# Mutations in a minibinder against a PRC-barrel domain-containing protein

The target is a PRC-barrel domain-containing protein.

Target sequence: MRFCDLTEKEVINVCDCKCLGNVHDLDIDECDGTIRALIVPGPGKWFGCFCREFELFIPWCKIVRIGPDIILVDIDEKEAKHKV

Starting binder sequence: PSAEELIRELARLLQQPDITKATLRRMEALLDELMARMENGELSPEEEKVAENFKKRFEEVKEEVEANN

Co-folded model of the target and the binder:
Amino acid sequence: MRFCDLTEKEVINVCDCKCLGNVHDLDIDECDGTIRALIVPGPGKWFGCFCREFELFIPWCKIVRIGPDIILVDIDEKEAKHKV
Amino acid sequence: PSAEELIRELARLLQQPDITKATLRRMEALLDELMARMENGELSPEEEKVAENFKKRFEEVKEEVEANN
Repeated sequence: MRFCDLTEKEVINVCDCKCLGNVHDLDIDECDGTIRALIVPGPGKWFGCFCREFELFIPWCKIVRIGPDIILVDIDEKEAKHKV
Repeated sequence: PSAEELIRELARLLQQPDITKATLRRMEALLDELMARMENGELSPEEEKVAENFKKRFEEVKEEVEANN
């Protein structure tokens, strides 16, 4: 699977059934080359007048399923927010 | 449509800011199909958990829509 294939999939949080958007970046552990997290940009409803202030950091262990069209994750959105 | 496509469509409908009665009926039809597949053993354990969460969320949204009428 290539990174561009991941970016084409919609990320859905199973606990609140919310579409979080698409993966835009990865957090990689440079020591062993493993993926620590998927990075999803913050919600778009604040971007009209303001710069984006956060992104969602989704640990790899919170991924429930990577499917052909979607990525299912089980996260607490408040804990996943990281200031950009 | 696959179970994954049903899940995707449900999530997209739930994301809408104003859920109409027509949208609610569409969500209910998709959820009924997903539940029927679960009864037939066509869903993985992960997909069954997702279906139960969508059912719970759908019932909450339905109550909100009915309260506004």

All structures and binding changes below are computed predictions for each variant, not measurements.

## 1. Arg57 to Asn

With the binder's Arg57 mutated to Asn, predicted binding is reduced. In helix 3, Arg57 rests against target Cys17, whereas the shorter Asn only grazes target Asp16 and Cys17. The lost reach may explain the decline. The starting sequence remains the working design.

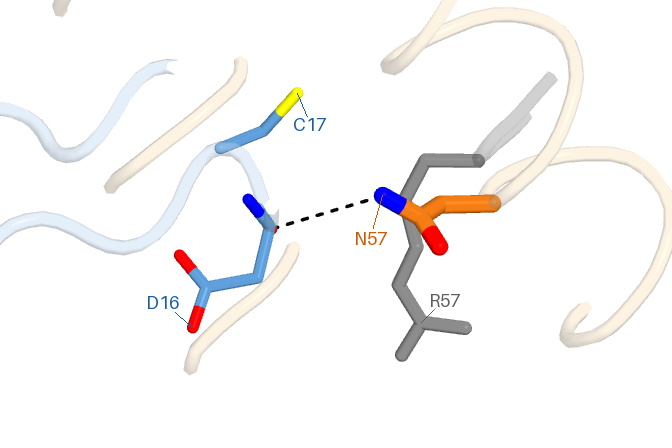
Arg57 to Asn beside target Asp16 and Cys17, with the old side chain gray, the new one orange and target residues blue. Throughout, dashed lines are the polar contacts of just the one model drawn; the text goes by what most predictions agree on, which may be fewer bonds.

## 2. Arg57 to Tyr

According to the prediction, Arg57 to Tyr makes the binder worse at holding the target. Tyr reaches the target but lies against its Asp16 instead of Cys17. A rigid ring beside an acidic residue appears a poor substitute for flexible, positive Arg, which stays.

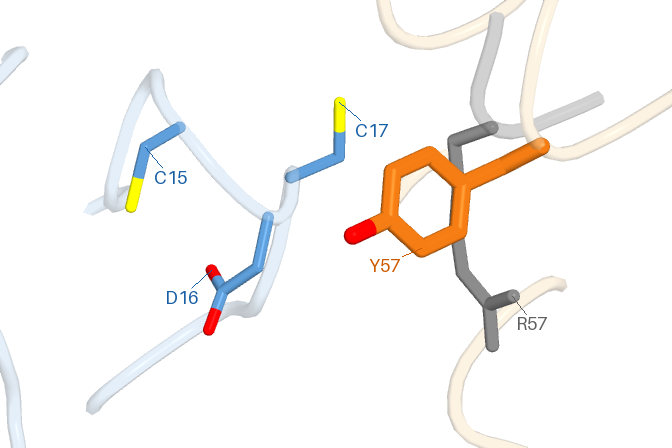
Arg57 to Tyr near target Cys15, Asp16 and Cys17.

## 3. Glu4 to Asn and Phe54 to Trp

If Glu4 becomes Asn and Phe54 becomes Trp, predicted binding falls sharply. Glu4, in helix 1, fits against target Gly67, Pro68 and Ile70 and hydrogen-bonds to the backbone of target Asp69. Phe54, in helix 3, meets target Cys17. The variant cannot be placed reliably and is dropped. Asn may be too short or Trp too bulky, but neither is tested alone.

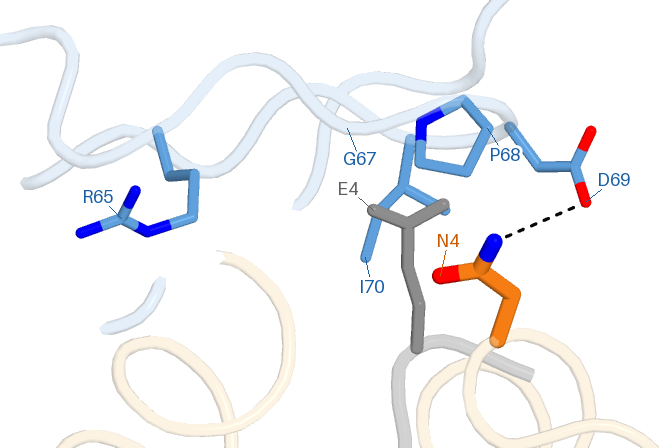
Glu4 to Asn by target Arg65 and Gly67 through Ile70.

## 4. Glu5 to Arg and Arg57 to Ala

In the modelled complex, the variant with Glu5 to Arg and Arg57 to Ala binds about as favorably as the working design. Arg5, in helix 1, turns a like-charge pairing with target Asp69 into a salt bridge, while Ala57 gives up contact with target Cys17. A gain and a loss may cancel. Neither mutation is kept.

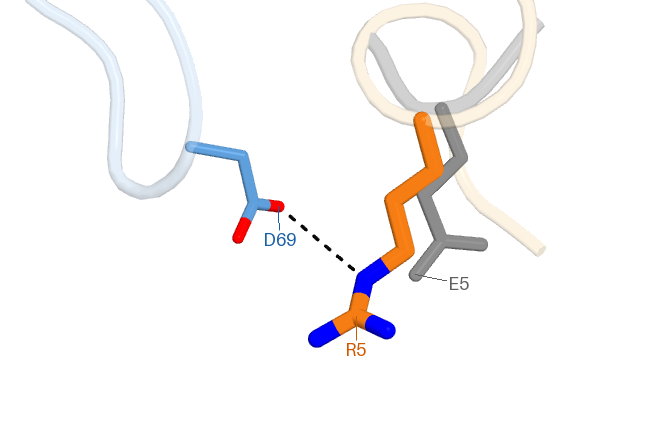
Glu5 to Arg next to target Asp69.

## 5. Glu4 to Gln and Glu5 to Ala

With Glu4 to Gln and Glu5 to Ala, the binder is expected to grip the target about the same. Gln4 preserves the packing and backbone hydrogen bond of Glu4, and Ala5 hardly reaches target Asp69. Removing both negative charges near that residue brings no net benefit, suggesting that the repulsion costs little. Both glutamates stay.

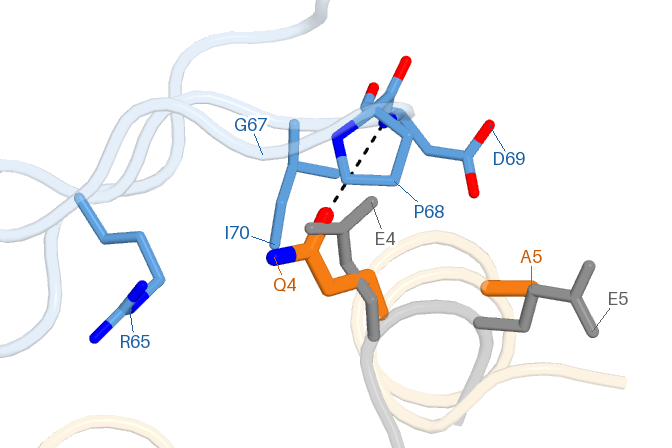
Glu4 to Gln and Glu5 to Ala near target Gly67 through Ile70.

## 6. Glu4 to Ile and Arg57 to Thr

If Glu4 to Ile and Arg57 to Thr are introduced, the binder is predicted to be a looser partner. Its position on the target is uncertain, so the new contacts are unknown. Ile cannot supply the side-chain hydrogen bond to target Asp69, and Thr may fall short of target Cys17. Either could contribute, and both are discarded.

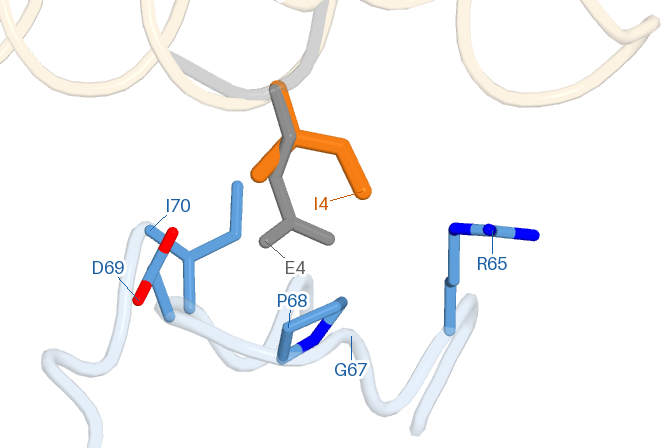
Glu4 to Ile, overlaid on the earlier design's pose, with target Gly67 through Ile70.

## 7. Glu4 to Arg

With Glu4 to Arg applied, predicted binding is greatly reduced. A positive charge might seem suited to target Asp69, yet no dependable bound arrangement emerges. Given the tolerance for Gln, shape and a hydrogen-bond acceptor probably matter here, and nearby target Arg65 may also repel Arg. Glu4 is retained.

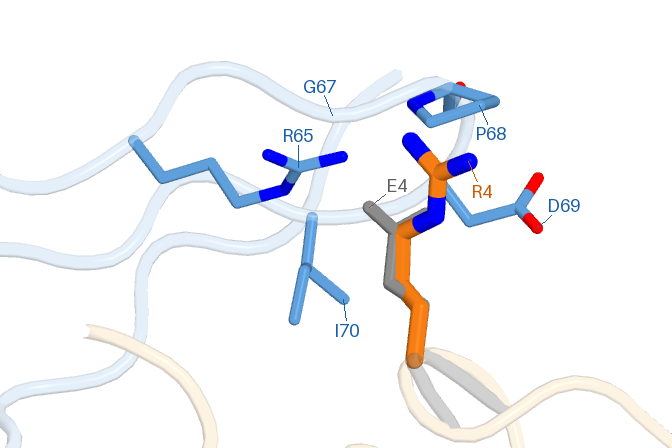
Glu4 to Arg, overlaid on the earlier design's pose, with target Arg65 and Gly67 through Ile70.

## 8. Glu47 to Met

According to the prediction, Glu47 to Met makes the binder better at holding the target. Glu47, in helix 3, only brushes target Arg65, whereas Met settles against both Arg65 and Leu72, plausibly covering nonpolar surface. Binder Glu46 also gains a salt bridge to target Arg65, although binder Ile7 and Lys49 lose their links to target Ile70 and Asp74, respectively. Met47 enters the working design.

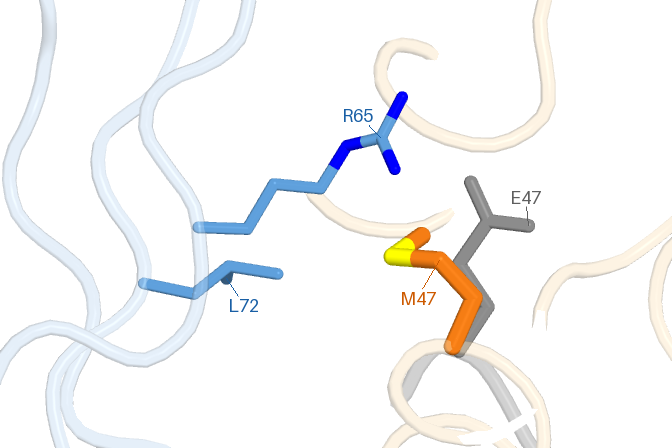
Glu47 to Met beside target Arg65 and Leu72.

## 9. Met47 to Ala and Phe54 to Tyr

If Met47 becomes Ala and Phe54 becomes Tyr, computed binding drops steeply. The variant has no reliable placement and is set aside. Ala presumably forfeits the packing on target Arg65 and Leu72, and the Tyr hydroxyl may fit poorly near target Cys17, but their effects cannot be separated.

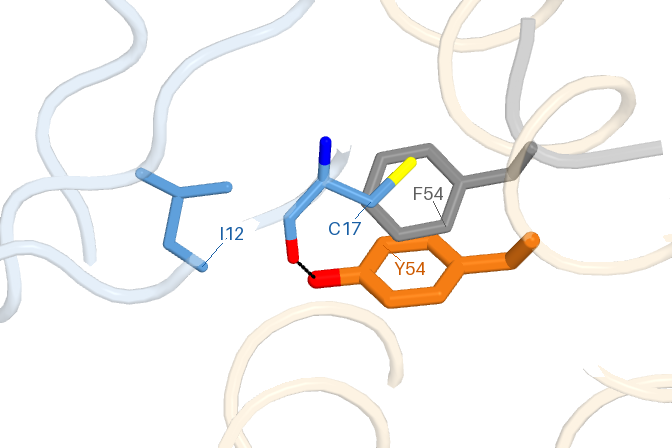
Phe54 to Tyr near target Ile12 and Cys17.

## 10. Leu14 to Phe and Phe54 to Met

In the modelled complex, the variant with Leu14 to Phe and Phe54 to Met binds less favorably than the working design. Phe14, in helix 1, loses the marginal contact Leu makes with target Cys17, which Met54 still meets. Binder Glu46 loses its salt bridge, and Met47 and Arg57 part from target Leu72 and Cys17. These indirect losses may outweigh a new contact between binder Lys49 and target Val14. Neither mutation is kept.

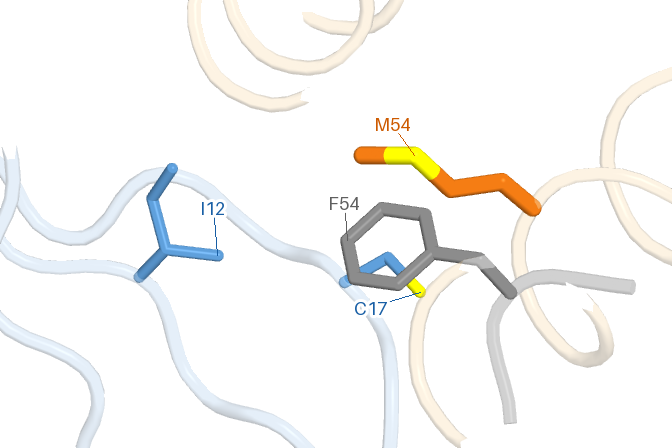
Phe54 to Met near target Ile12 and Cys17.

## 11. Gln15 to Asp and Met47 to Glu

With Gln15 to Asp and Met47 to Glu, the binder's predicted grip weakens. Gln15, in helix 1, lies against target Cys19 and hydrogen-bonds to its backbone, while the shorter Asp scarcely reaches it. Glu47 reverses the favorable mutation of trial 8, so the share due to Asp15 is unclear. The working design is unchanged.

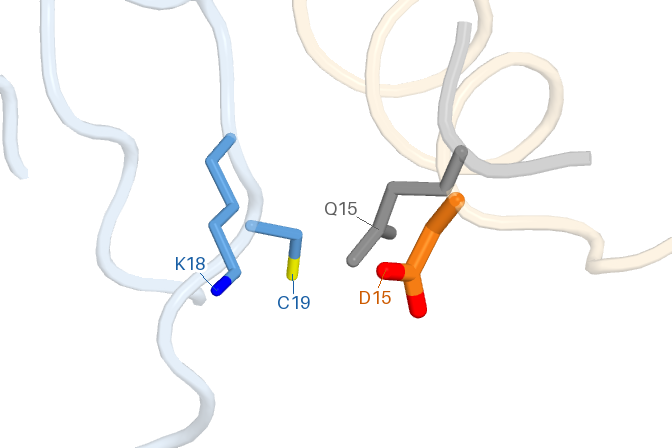
Gln15 to Asp beside target Lys18 and Cys19.

## 12. Val50 to Phe

If Val50 to Phe is introduced, the binder is predicted to be a tighter partner. Val50, in helix 3, contacts target Val14 and Leu72, whereas Phe spans target Ile12, Val14 and Cys17. The ring probably fills this hydrophobic patch more fully. Among the surrounding shifts, binder Ile7 regains target Ile70, while Met47 and Arg57 release target Leu72 and Cys17. Phe50 is carried forward.

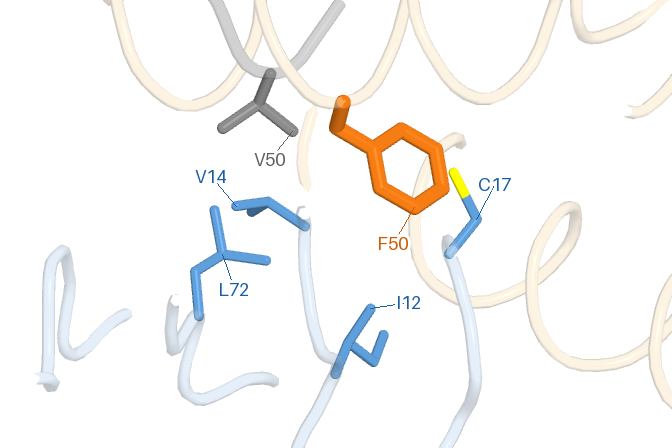
Val50 to Phe among target Ile12, Val14, Cys17 and Leu72.

## 13. Ile7 to Phe

With Ile7 to Phe applied, modelled binding is much reduced. Ile7, in helix 1, sits against target Ile12 and Ile70, but Phe leaves both for target Leu72. The ring may be too large for the original site. Binder Arg8 gains a salt bridge to target Asp69 without rescuing the variant, and Ile7 stays.

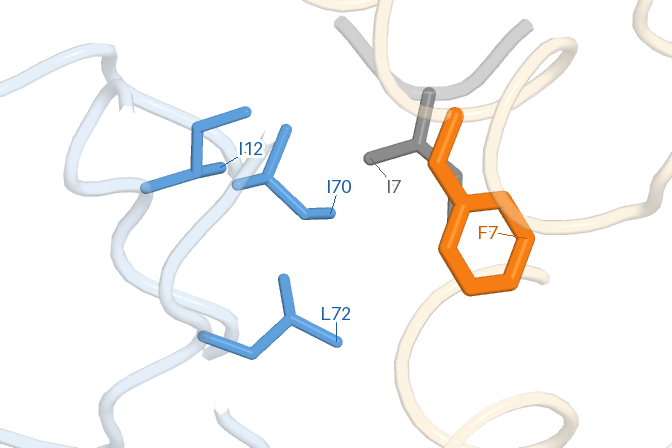
Ile7 to Phe among target Ile12, Ile70 and Leu72.

## 14. Ile7 to Val

According to the prediction, Ile7 to Val leaves the binder about as good at holding the target. Val keeps target Ile70 but loses Ile12, while binder Met47 recovers target Leu72. A compact, branched side chain seems sufficient here. The working design retains Ile.

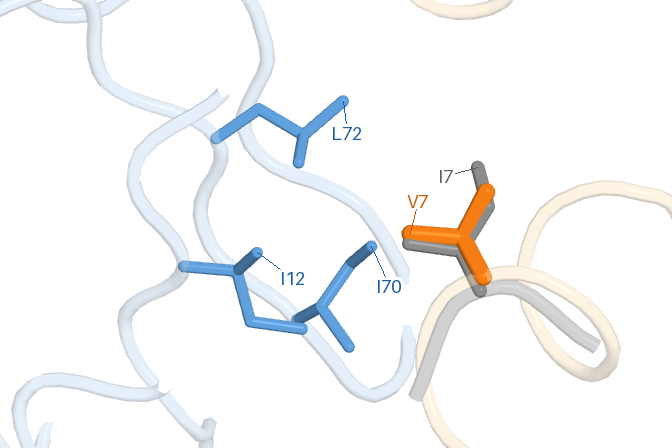
Ile7 to Val among target Ile12, Ile70 and Leu72.

## 15. Glu4 to Pro and Ile7 to Tyr

If Glu4 becomes Pro and Ile7 becomes Tyr, predicted binding falls by a large margin. The complex is too uncertain to assign contacts. Pro lacks a side-chain acceptor for the backbone of target Asp69, and Tyr may share the difficulty of Phe at position 7. Either is a plausible cause, and both are dropped.

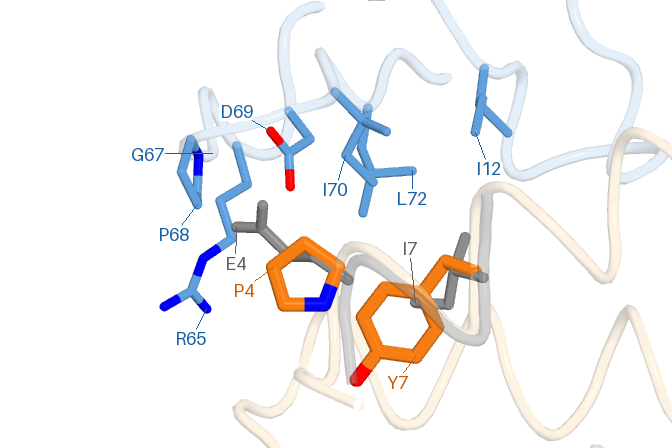
Glu4 to Pro and Ile7 to Tyr near target Ile12, Gly67 through Ile70, and Leu72.

## 16. Gln15 to Ser and Ser44 to Ala

In the modelled complex, the variant with Gln15 to Ser and Ser44 to Ala binds more favorably than the working design. Ser15 keeps the hydrogen bond to the backbone of target Cys19 without the packing Gln provides. Loop position 44, previously without a stable contact, now just reaches target Arg65. These contacts do not clearly explain the gain, and neither mutation can be credited alone. Both are kept.

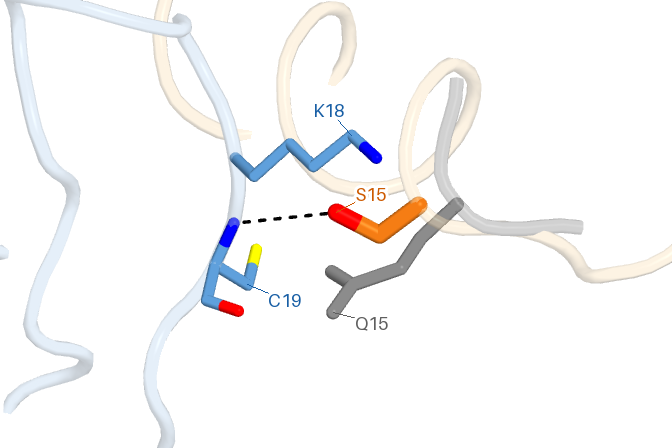
Gln15 to Ser beside target Lys18 and Cys19.

## 17. Asn40 to Arg

With Asn40 to Arg, the binder's computed grip is about the same. Neither side chain at this helix 2 position engages the target consistently, which probably accounts for the result, although binder Phe50 loses contact with target Val14. Asn40 stays.

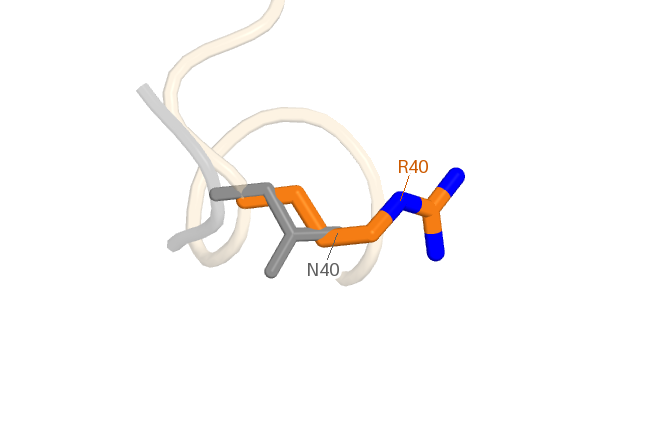
Asn40 to Arg, with no target residue close enough to draw.

## 18. Ala11 to Met

If Ala11 to Met is introduced, the binder is expected to be a looser partner. Ala11, in helix 1, meets target Ile12, and Met extends to target Cys17, Lys18 and Cys19 as well. Binder Arg8 and Arg57 gain polar contacts, but Arg12 loses its salt bridge to target Glu10 and Leu14 leaves target Cys17. The larger side chain may disturb a close fit despite touching more of the target. Ala11 is retained.

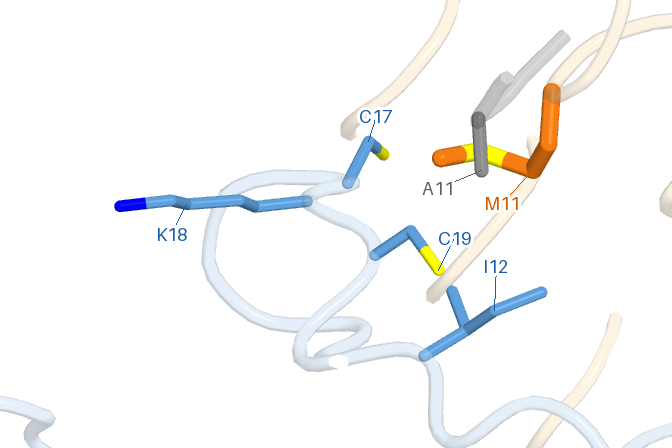
Ala11 to Met among target Ile12, Cys17, Lys18 and Cys19.

## Final design and target preferences

The best design combines Gln15 to Ser, Ser44 to Ala, Glu47 to Met and Val50 to Phe. Its predicted binding is far better than that of the starting design, and its interface is modelled with confidence.

Final binder sequence: PSAEELIRELARLLSQPDITKATLRRMEALLDELMARMENGELAPEMEKFAENFKKRFEEVKEEVEANN

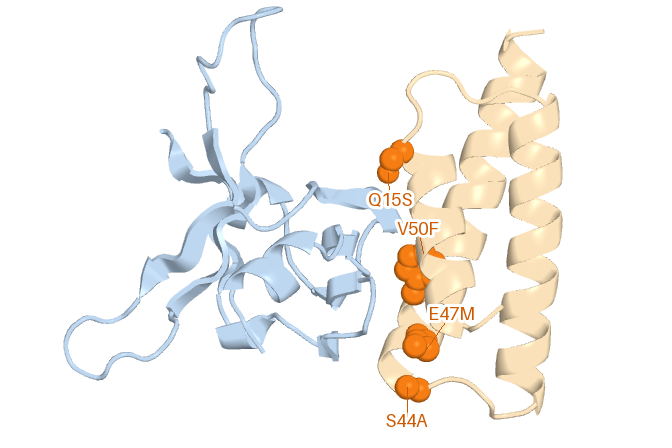
The final complex, with the target pale blue, the binder pale orange and the mutated side chains as orange spheres.

The predictions favor a binder whose helices 1 and 3 cover target Ile12, Val14, Cys17 and Ile70 with nonpolar side chains of suitable size: Phe at binder positions 50 and 54, Ile or Val at 7, and Ala at 11. Against target Arg65, they prefer Met to Glu at position 47, with Glu46 supplying the salt bridge.

Around this patch, they favor hydrogen bonds to the target backbone, from Glu or Gln at position 4 to Asp69 and from Ser at 15, tested alongside Ala44, to Cys19. Arg fares better than Asn or Tyr at 57. The predictions argue against Arg at 4, an aromatic ring at 7 and the bulk of Met at 11. Replacing Phe54 also looks unfavorable, although that evidence comes only from paired mutations.